# Designing a minibinder against a bacterial acetyltransferase

A methionine sits on a loop of the target, with a leucine on one side and acidic residues on the other, offering a binder both greasy and charged surface. The target is the [ribosomal protein bS18]-alanine N-acetyltransferase from Bacilli.

Target sequence: MEIKSAECSKYSLTELSDLLFELLEATYVQSPWSEKYLMTDLEATTSHYLLAFERGRLIGMLAFSRLMDELEITNLAVHPEFQGQGIATKLLTELSAFPGQLFLEVRASNHAARHCYEKFGFKIYHTRKNYYDKPLEDALLMRKEQF

Starting minibinder, 76 residues: MSIADRFDLDPDERAIVEEIIDFIERQAAEGVPVERAFRRLIRLLLEEPDAVLGQREHRRLFRQYFGPLLDYFRAQ

Backbone model:
Amino acid sequence: MEIKSAECSKYSLTELSDLLFELLEATYVQSPWSEKYLMTDLEATTSHYLLAFERGRLIGMLAFSRLMDELEITNLAVHPEFQGQGIATKLLTELSAFPGQLFLEVRASNHAARHCYEKFGFKIYHTRKNYYDKPLEDALLMRKEQF
Amino acid sequence: MSIADRFDLDPDERAIVEEIIDFIERQAAEGVPVERAFRRLIRLLLEEPDAVLGQREHRRLFRQYFGPLLDYFRAQ
Repeated sequence: MEIKSAECSKYSLTELSDLLFELLEATYVQSPWSEKYLMTDLEATTSHYLLAFERGRLIGMLAFSRLMDELEITNLAVHPEFQGQGIATKLLTELSAFPGQLFLEVRASNHAARHCYEKFGFKIYHTRKNYYDKPLEDALLMRKEQF
Repeated sequence: MSIADRFDLDPDERAIVEEIIDFIERQAAEGVPVERAFRRLIRLLLEEPDAVLGQREHRRLFRQYFGPLLDYFRAQ
């Protein structure tokens, strides 16, 4: 398994968009990002992507936005066939050197993701009631300070 | 004429971007340096989620237009 930034990859933006959308479609019942949103996010100067490859196949990704001294994780996905192998943890570990605050939002019911984030050092600092829909659900806001 | 006219925004997106611009302009009117105004906005968006500027769509559009907005205000 190899982790690369999207900027260091050999793929065009269109190729990346296709690969990432396929990964999201495989990972979620319904992709949380439309193809249009994904292309827009790939083009944003604040957006960064870490890509996990296995034998040339995209099997995981970590999307984040860097805004000066702050970093927000906006998406973390691992292909179902490769889940449970520590890939999400390895992707998160690539952010260990970022000198600042890291933030994210997660469904309260997503215990696997919450556990992974807590293990990485994120702590819940706020709960937004009924933040997500379909189904209606609270969001947990988590942060980690890396100084 | 608003800097938001430079972006291809639908009316809902424009209203949100205008609120972001208004925040930065109010900071500038108080003599706050541009970089500090943007750092304060980032903290409101990420650390104070109950604020109007902390809503999900404000955060999304701020991430999208942060670079162009910062460049514009630095050039003033």

All structures and outcomes here are computed predictions, not measurements, and real binding may differ.

Initially, the binder's helix 2 lies against the target's Leu67, Met68, Asp69 and Glu70, while helix 3 faces its Glu72 and Glu105. Each design makes replacements in the working design, the best so far, and is compared with it.

## Phenylalanine 66 to tyrosine

Problem: The binder's Phe66, in helix 3, rests against target Thr46, Leu67 and Met68. What does adding a hydroxyl do?

Solution: The replacement is predicted to be tolerated, without gain, so Phe66 stays. Tyrosine keeps target Thr46 and Leu67 but loses Met68, suggesting that either ring serves.

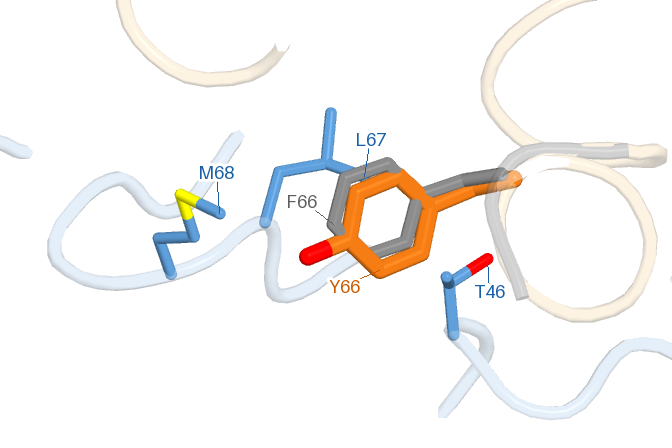
Phenylalanine 66 (gray, old) to tyrosine (orange, new), with target Thr46, Leu67 and Met68 (blue). These views use one predicted model apiece and draw its polar contacts as dashes; the text goes by what most predictions agree on, which may be fewer bonds.

## Glutamate 35 to isoleucine

Problem: Binder Glu35, in helix 2, grazes target Met68. How does a branched hydrocarbon fare there?

Solution: Predicted affinity decreases sharply. The binder cannot be placed reliably, a result that so faint an original contact does not explain.

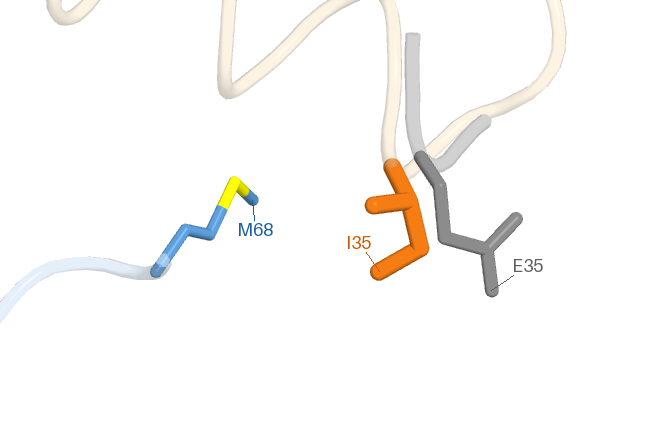
Glutamate 35 to isoleucine, beside target Met68.

## Arginine 43 to glutamate

Problem: In helix 2, binder Arg43 forms a salt bridge with target Glu70. What follows from reversing its charge?

Solution: The predicted effect is positive, and Glu43 enters the working design. It has no lasting target contact, so the contacts leave the gain unexplained. The salt bridge appears dispensable.

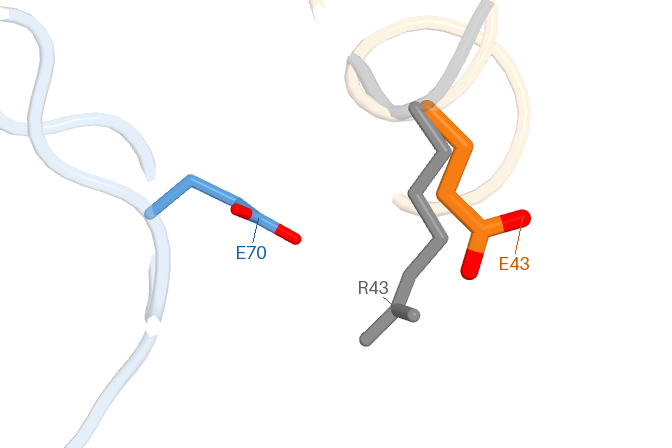
Arginine 43 to glutamate, with target Glu70.

## Isoleucine 42 to serine

Problem: Binder Ile42, in helix 2, nestles against target Leu67, Met68 and Glu70. What happens with a small polar side chain?

Solution: This design is a far poorer predicted binder, with no dependable placement. Serine probably removes hydrophobic packing that seats the helix.

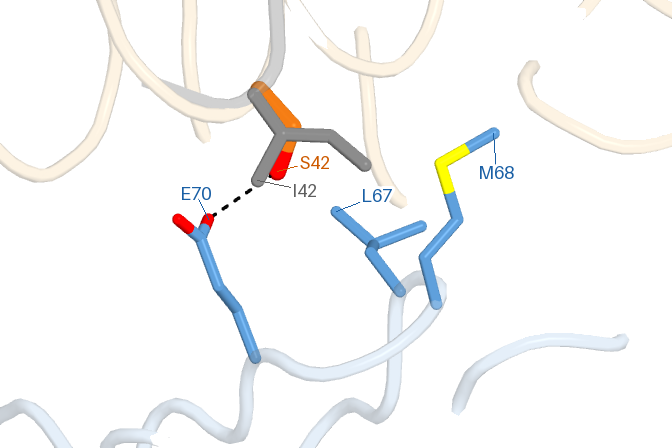
Isoleucine 42 to serine, with target Leu67, Met68 and Glu70.

## Isoleucine 42 to valine

Problem: What if binder Ile42, against the same target residues, is shortened by one carbon?

Solution: Predicted affinity is about unchanged, and Ile42 stays. Valine loses target Met68 but still meets Leu67 and Glu70, so its branched hydrocarbon seems to preserve the packing that matters.

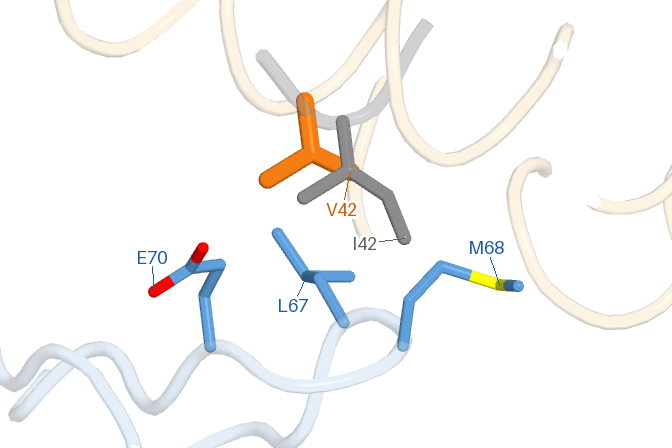
Isoleucine 42 to valine, with target Leu67, Met68 and Glu70.

## Arginine 60 to glutamine

Problem: Binder Arg60, in helix 3, leans on target Tyr37. How does a shorter, neutral amide compare?

Solution: It outperforms arginine in silico and is carried forward. Gln60 touches target Tyr37 and Thr40 and hydrogen-bonds to the Tyr37 backbone, while binder Asp50 gains a salt bridge with target Arg128. A closer fit, or shedding an unpaired charge, may account for the gain.

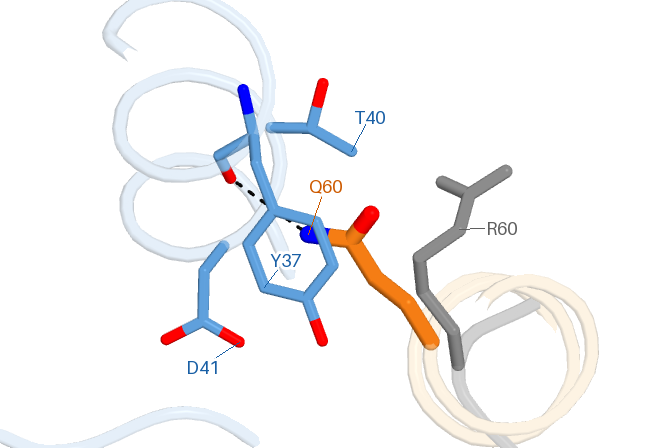
Arginine 60 to glutamine, with target Tyr37, Thr40 and Asp41.

## Arginine 59 to tyrosine

Problem: Binder Arg59, in helix 3, forms salt bridges with target Glu72 and Glu105 but lies near the target's positive Arg128. What does tyrosine do here?

Solution: The predicted effect is negative. Tyr59 hydrogen-bonds to target Glu72 and touches Glu105, Arg128 and Tyr131. The binder shifts, and its Leu46 loses a backbone hydrogen bond to target Tyr125. The new contacts probably cannot make up for the salt bridges.

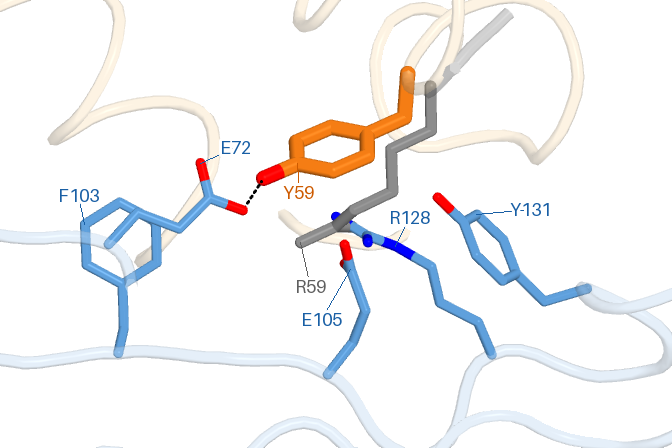
Arginine 59 to tyrosine near target Glu72, Glu105 and Arg128, with the old binder overlaid on the new pose.

## Glutamate 35 to tryptophan

Problem: Binder Glu35 lies against target Met68. What does a large aromatic ring bring?

Solution: The replacement is predicted to be severely damaging, and no trustworthy complex emerges. Since isoleucine also fares badly, losing the carboxylate may matter more than adding bulk.

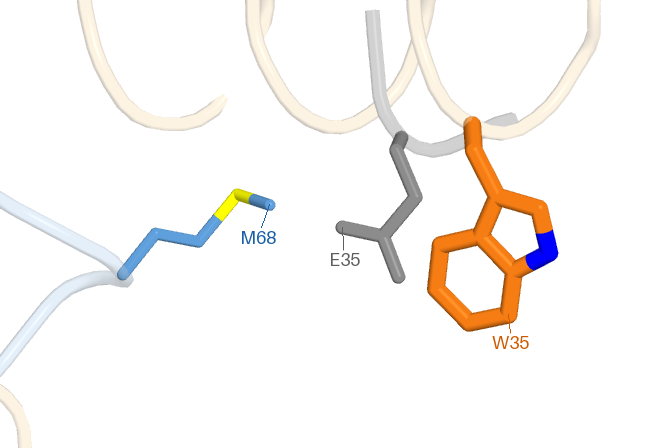
Glutamate 35 to tryptophan near target Met68, overlaid on the earlier pose.

## Arginine 59 to phenylalanine

Problem: Binder Arg59 pairs with target Glu72 and Glu105. How does a ring without a hydroxyl perform?

Solution: It underperforms badly in silico, leaving the binder's position uncertain. Phenylalanine offers these acids neither charge nor a hydrogen bond, which may be why it costs more than tyrosine.

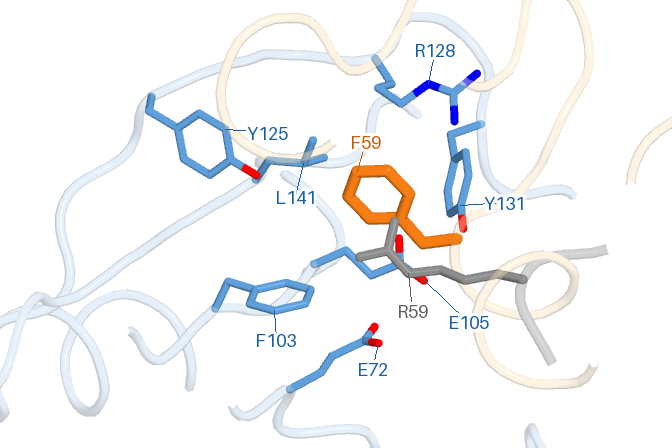
Arginine 59 to phenylalanine, with target residues including Glu72, Glu105 and Arg128.

## Leucine 53 to phenylalanine and arginine 59 to lysine

Problem: The backbone of binder loop residue Leu53 hydrogen-bonds to target Arg128, and binder Arg59 bridges target Glu72 and Glu105. What if one becomes aromatic and the other a different cation?

Solution: Predicted affinity decreases greatly, with no reliable arrangement to inspect. Lysine may lack arginine's reach, or the ring may disturb the loop; the effects cannot be separated.

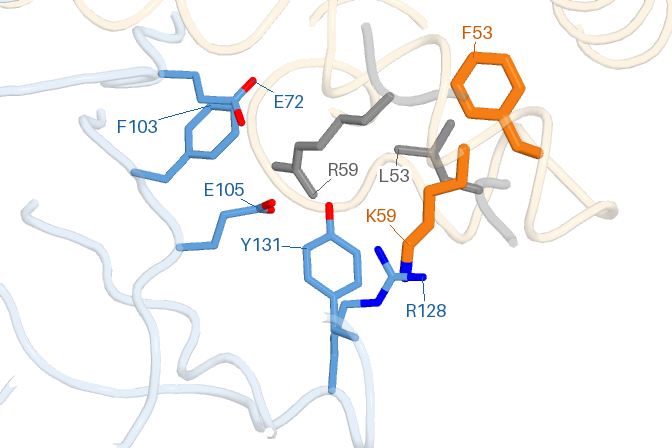
Leucine 53 to phenylalanine and arginine 59 to lysine near target Glu72, Glu105 and Arg128, overlaid on the earlier pose.

## Aspartate 8 to asparagine and glutamate 25 to aspartate

Problem: Neither binder Asp8, in a loop, nor Glu25, in helix 1, consistently touches the target. What comes of neutralizing one and shortening the other?

Solution: The predicted effect is strongly negative, and the binder finds no convincing position. Interface contacts give no explanation, though either replacement might unsettle the binder's own fold.

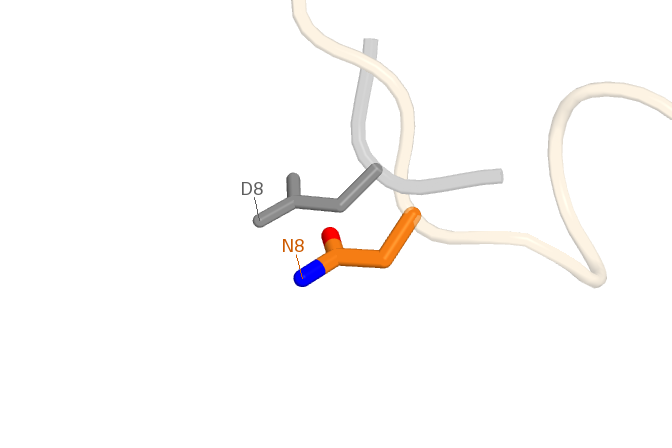
Aspartate 8 to asparagine, overlaid on the earlier pose, with no target residue near enough to draw.

## Arginine 39 to tyrosine and phenylalanine 66 to methionine

Problem: Binder Arg39, in helix 2, touches target Met68 and forms a salt bridge with Asp69. Binder Phe66 meets target Leu67 and Met68. What happens when the first gains a ring and the second loses one?

Solution: The result is a far better predicted binder and becomes the working design. Tyr39 lies along target Met68, Asp69 and Glu70, hydrogen-bonding to Asp69, while Met66 only brushes the target. The binder shifts, bringing its Glu35 onto target Leu67, its Arg36 onto Met68 and its Ile42 onto Phe103. Tyrosine plausibly suits this greasy yet acidic loop, but neither replacement can be credited alone.

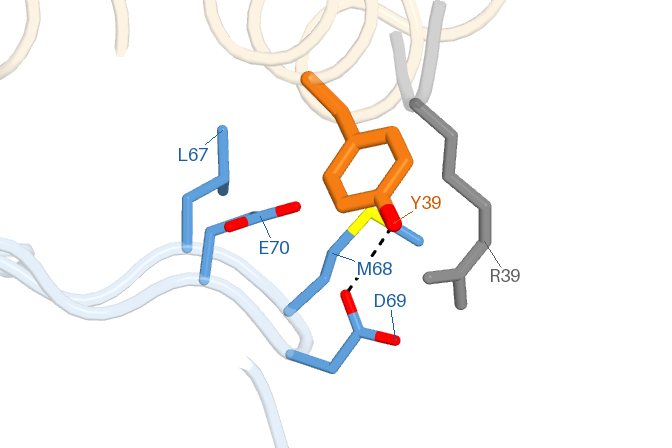
Arginine 39 to tyrosine, with target Leu67, Met68, Asp69 and Glu70.

## Glycine 67 to glutamate

Problem: Binder Gly67, in helix 3, skims target Ala44 and Thr46. What does adding an acidic side chain do?

Solution: It is predicted to be very damaging, and the docking becomes uncertain. Glutamate may crowd this target loop or be repelled by the target's nearby Asp41 and Glu43.

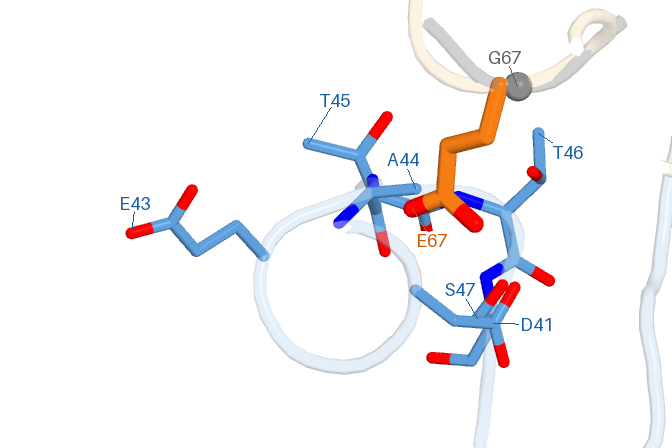
Glycine 67 to glutamate near target Asp41, Glu43, Ala44 and Thr46, overlaid on the earlier pose.

## Arginine 36 to aspartate

Problem: Binder Arg36, in helix 2, now rests on target Met68. How does a short acid compare?

Solution: This design underperforms by a wide margin in silico. Asp36 keeps no stable contact with the target. It is probably too short to reach Met68, and its charge may suit that acidic loop poorly.

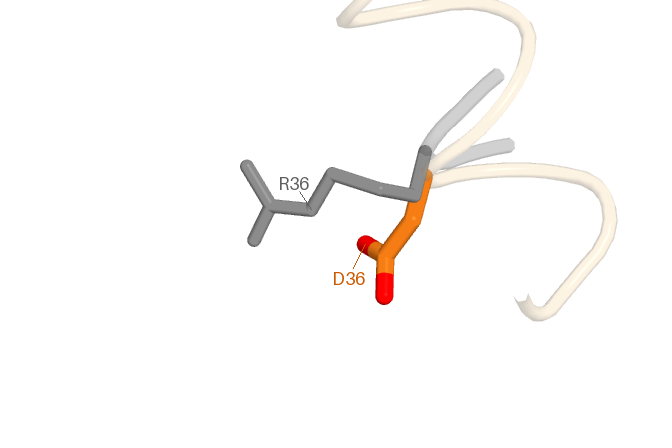
Arginine 36 to aspartate, with the old binder overlaid on the new pose and no target residue near enough to draw.

## Isoleucine 42 to glutamine and arginine 63 to asparagine

Problem: Binder Ile42 touches target Leu67, Glu70 and Phe103, while binder Arg63, in helix 3, forms salt bridges with target Glu72 and Glu105. What if both become amides?

Solution: Predicted affinity decreases steeply, and no credible complex is found. Lost hydrophobic packing, lost charge pairing or both could be responsible.

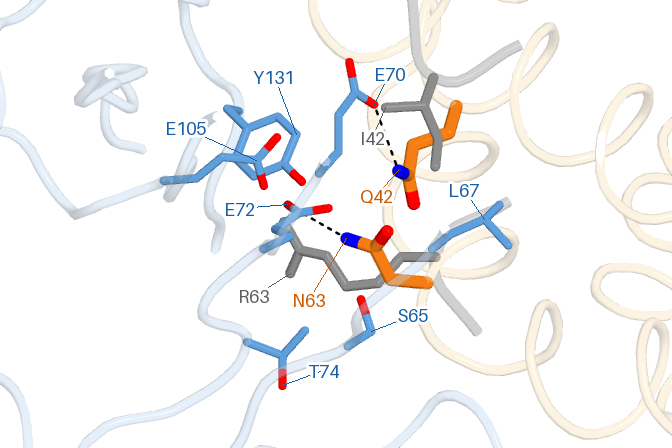
Isoleucine 42 to glutamine and arginine 63 to asparagine, near target Leu67, Glu70, Glu72 and Glu105.

## Glutamate 35 to leucine

Problem: Binder Glu35 now sits against target Leu67. How does leucine fare in this setting?

Solution: It makes a much poorer predicted binder. Leu35 touches target Leu67 and Met68, but binder Arg74 loses its hydrogen bond to target Thr45. Every hydrophobic replacement tried here does badly, suggesting that glutamate's charge or polarity matters, perhaps within the binder itself.

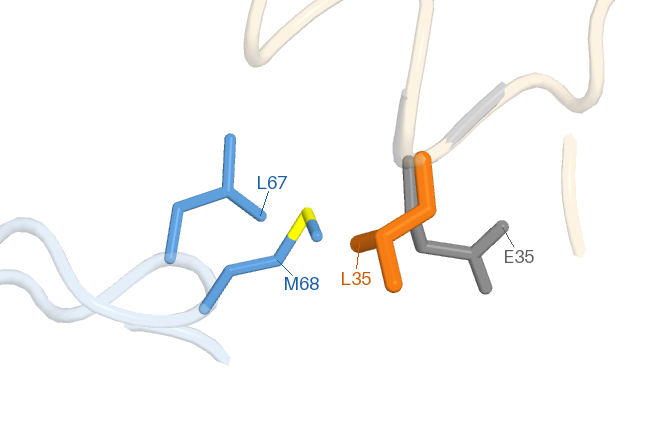
Glutamate 35 to leucine, with target Leu67 and Met68.

## Isoleucine 42 to alanine and arginine 59 to alanine

Problem: Binder Ile42 meets target Leu67, Glu70 and Phe103, and binder Arg59 pairs with target Glu72 and Glu105. What follows from trimming both to methyl groups?

Solution: The predicted effect is large and negative, with no settled placement. This fits the earlier signs that both side chains matter, although their shares are unknown.

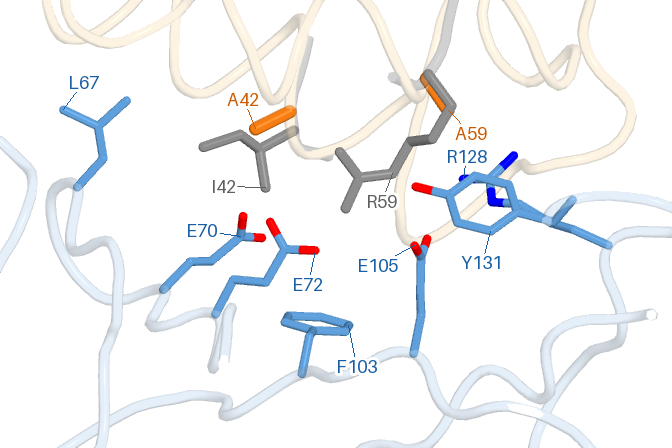
Isoleucine 42 and arginine 59 to alanine, near target Leu67, Glu72, Phe103 and Glu105.

## Glutamine 60 to tyrosine

Problem: Since the binder shifted, its Gln60 only grazes target Tyr131. What does an aromatic side chain change?

Solution: Tyrosine is predicted to be tolerated but no better, so Gln60 stays. Tyr60 touches target Tyr131 just as lightly, and binder Asp8 gains a salt bridge with target Lys36. Position 60 now seems peripheral.

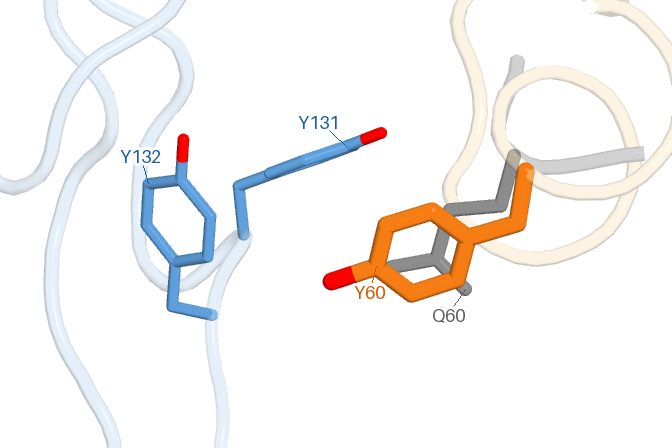
Glutamine 60 to tyrosine, with target Tyr131 and Tyr132.

## The resulting design

The best design overall combines arginine 39 to tyrosine, arginine 43 to glutamate, arginine 60 to glutamine and phenylalanine 66 to methionine. It far outperforms the starting design in silico, and its interface is predicted with confidence.

Final sequence: MSIADRFDLDPDERAIVEEIIDFIERQAAEGVPVERAFYRLIELLLEEPDAVLGQREHRQLFRQYMGPLLDYFRAQ

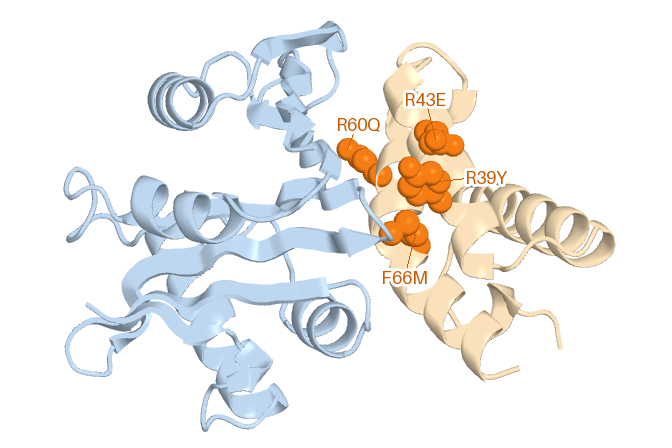
The whole final complex, with the target pale blue, the binder pale orange and side chains that differ from the start as orange spheres.

## What this target wants from a binder

Around the target's Met68 loop, the predictions favor a branched hydrophobic residue at binder position 42 and the long Arg36 over a short acid. They also favor Tyr39, which combines packing with a hydrogen bond, though it is tested only together with Met66.

At target Glu72 and Glu105, they favor arginine at binder position 59 over aromatic rings. Binder Arg63 shares those partners, but its contribution is not isolated. Modelled hydrogen bonds extend the interface from binder Asp50, Gly54 and Arg56 to target His126, Arg128 and Tyr131, and from binder Asp71 and Arg74 to target Thr45.

Elsewhere on the binder, the predictions prefer glutamate to arginine at 43 and an uncharged glutamine or tyrosine at 60. They argue against hydrophobic residues in place of Glu35, serine at 42, glutamate in place of Gly67, and assuming that residues away from the interface are free to change.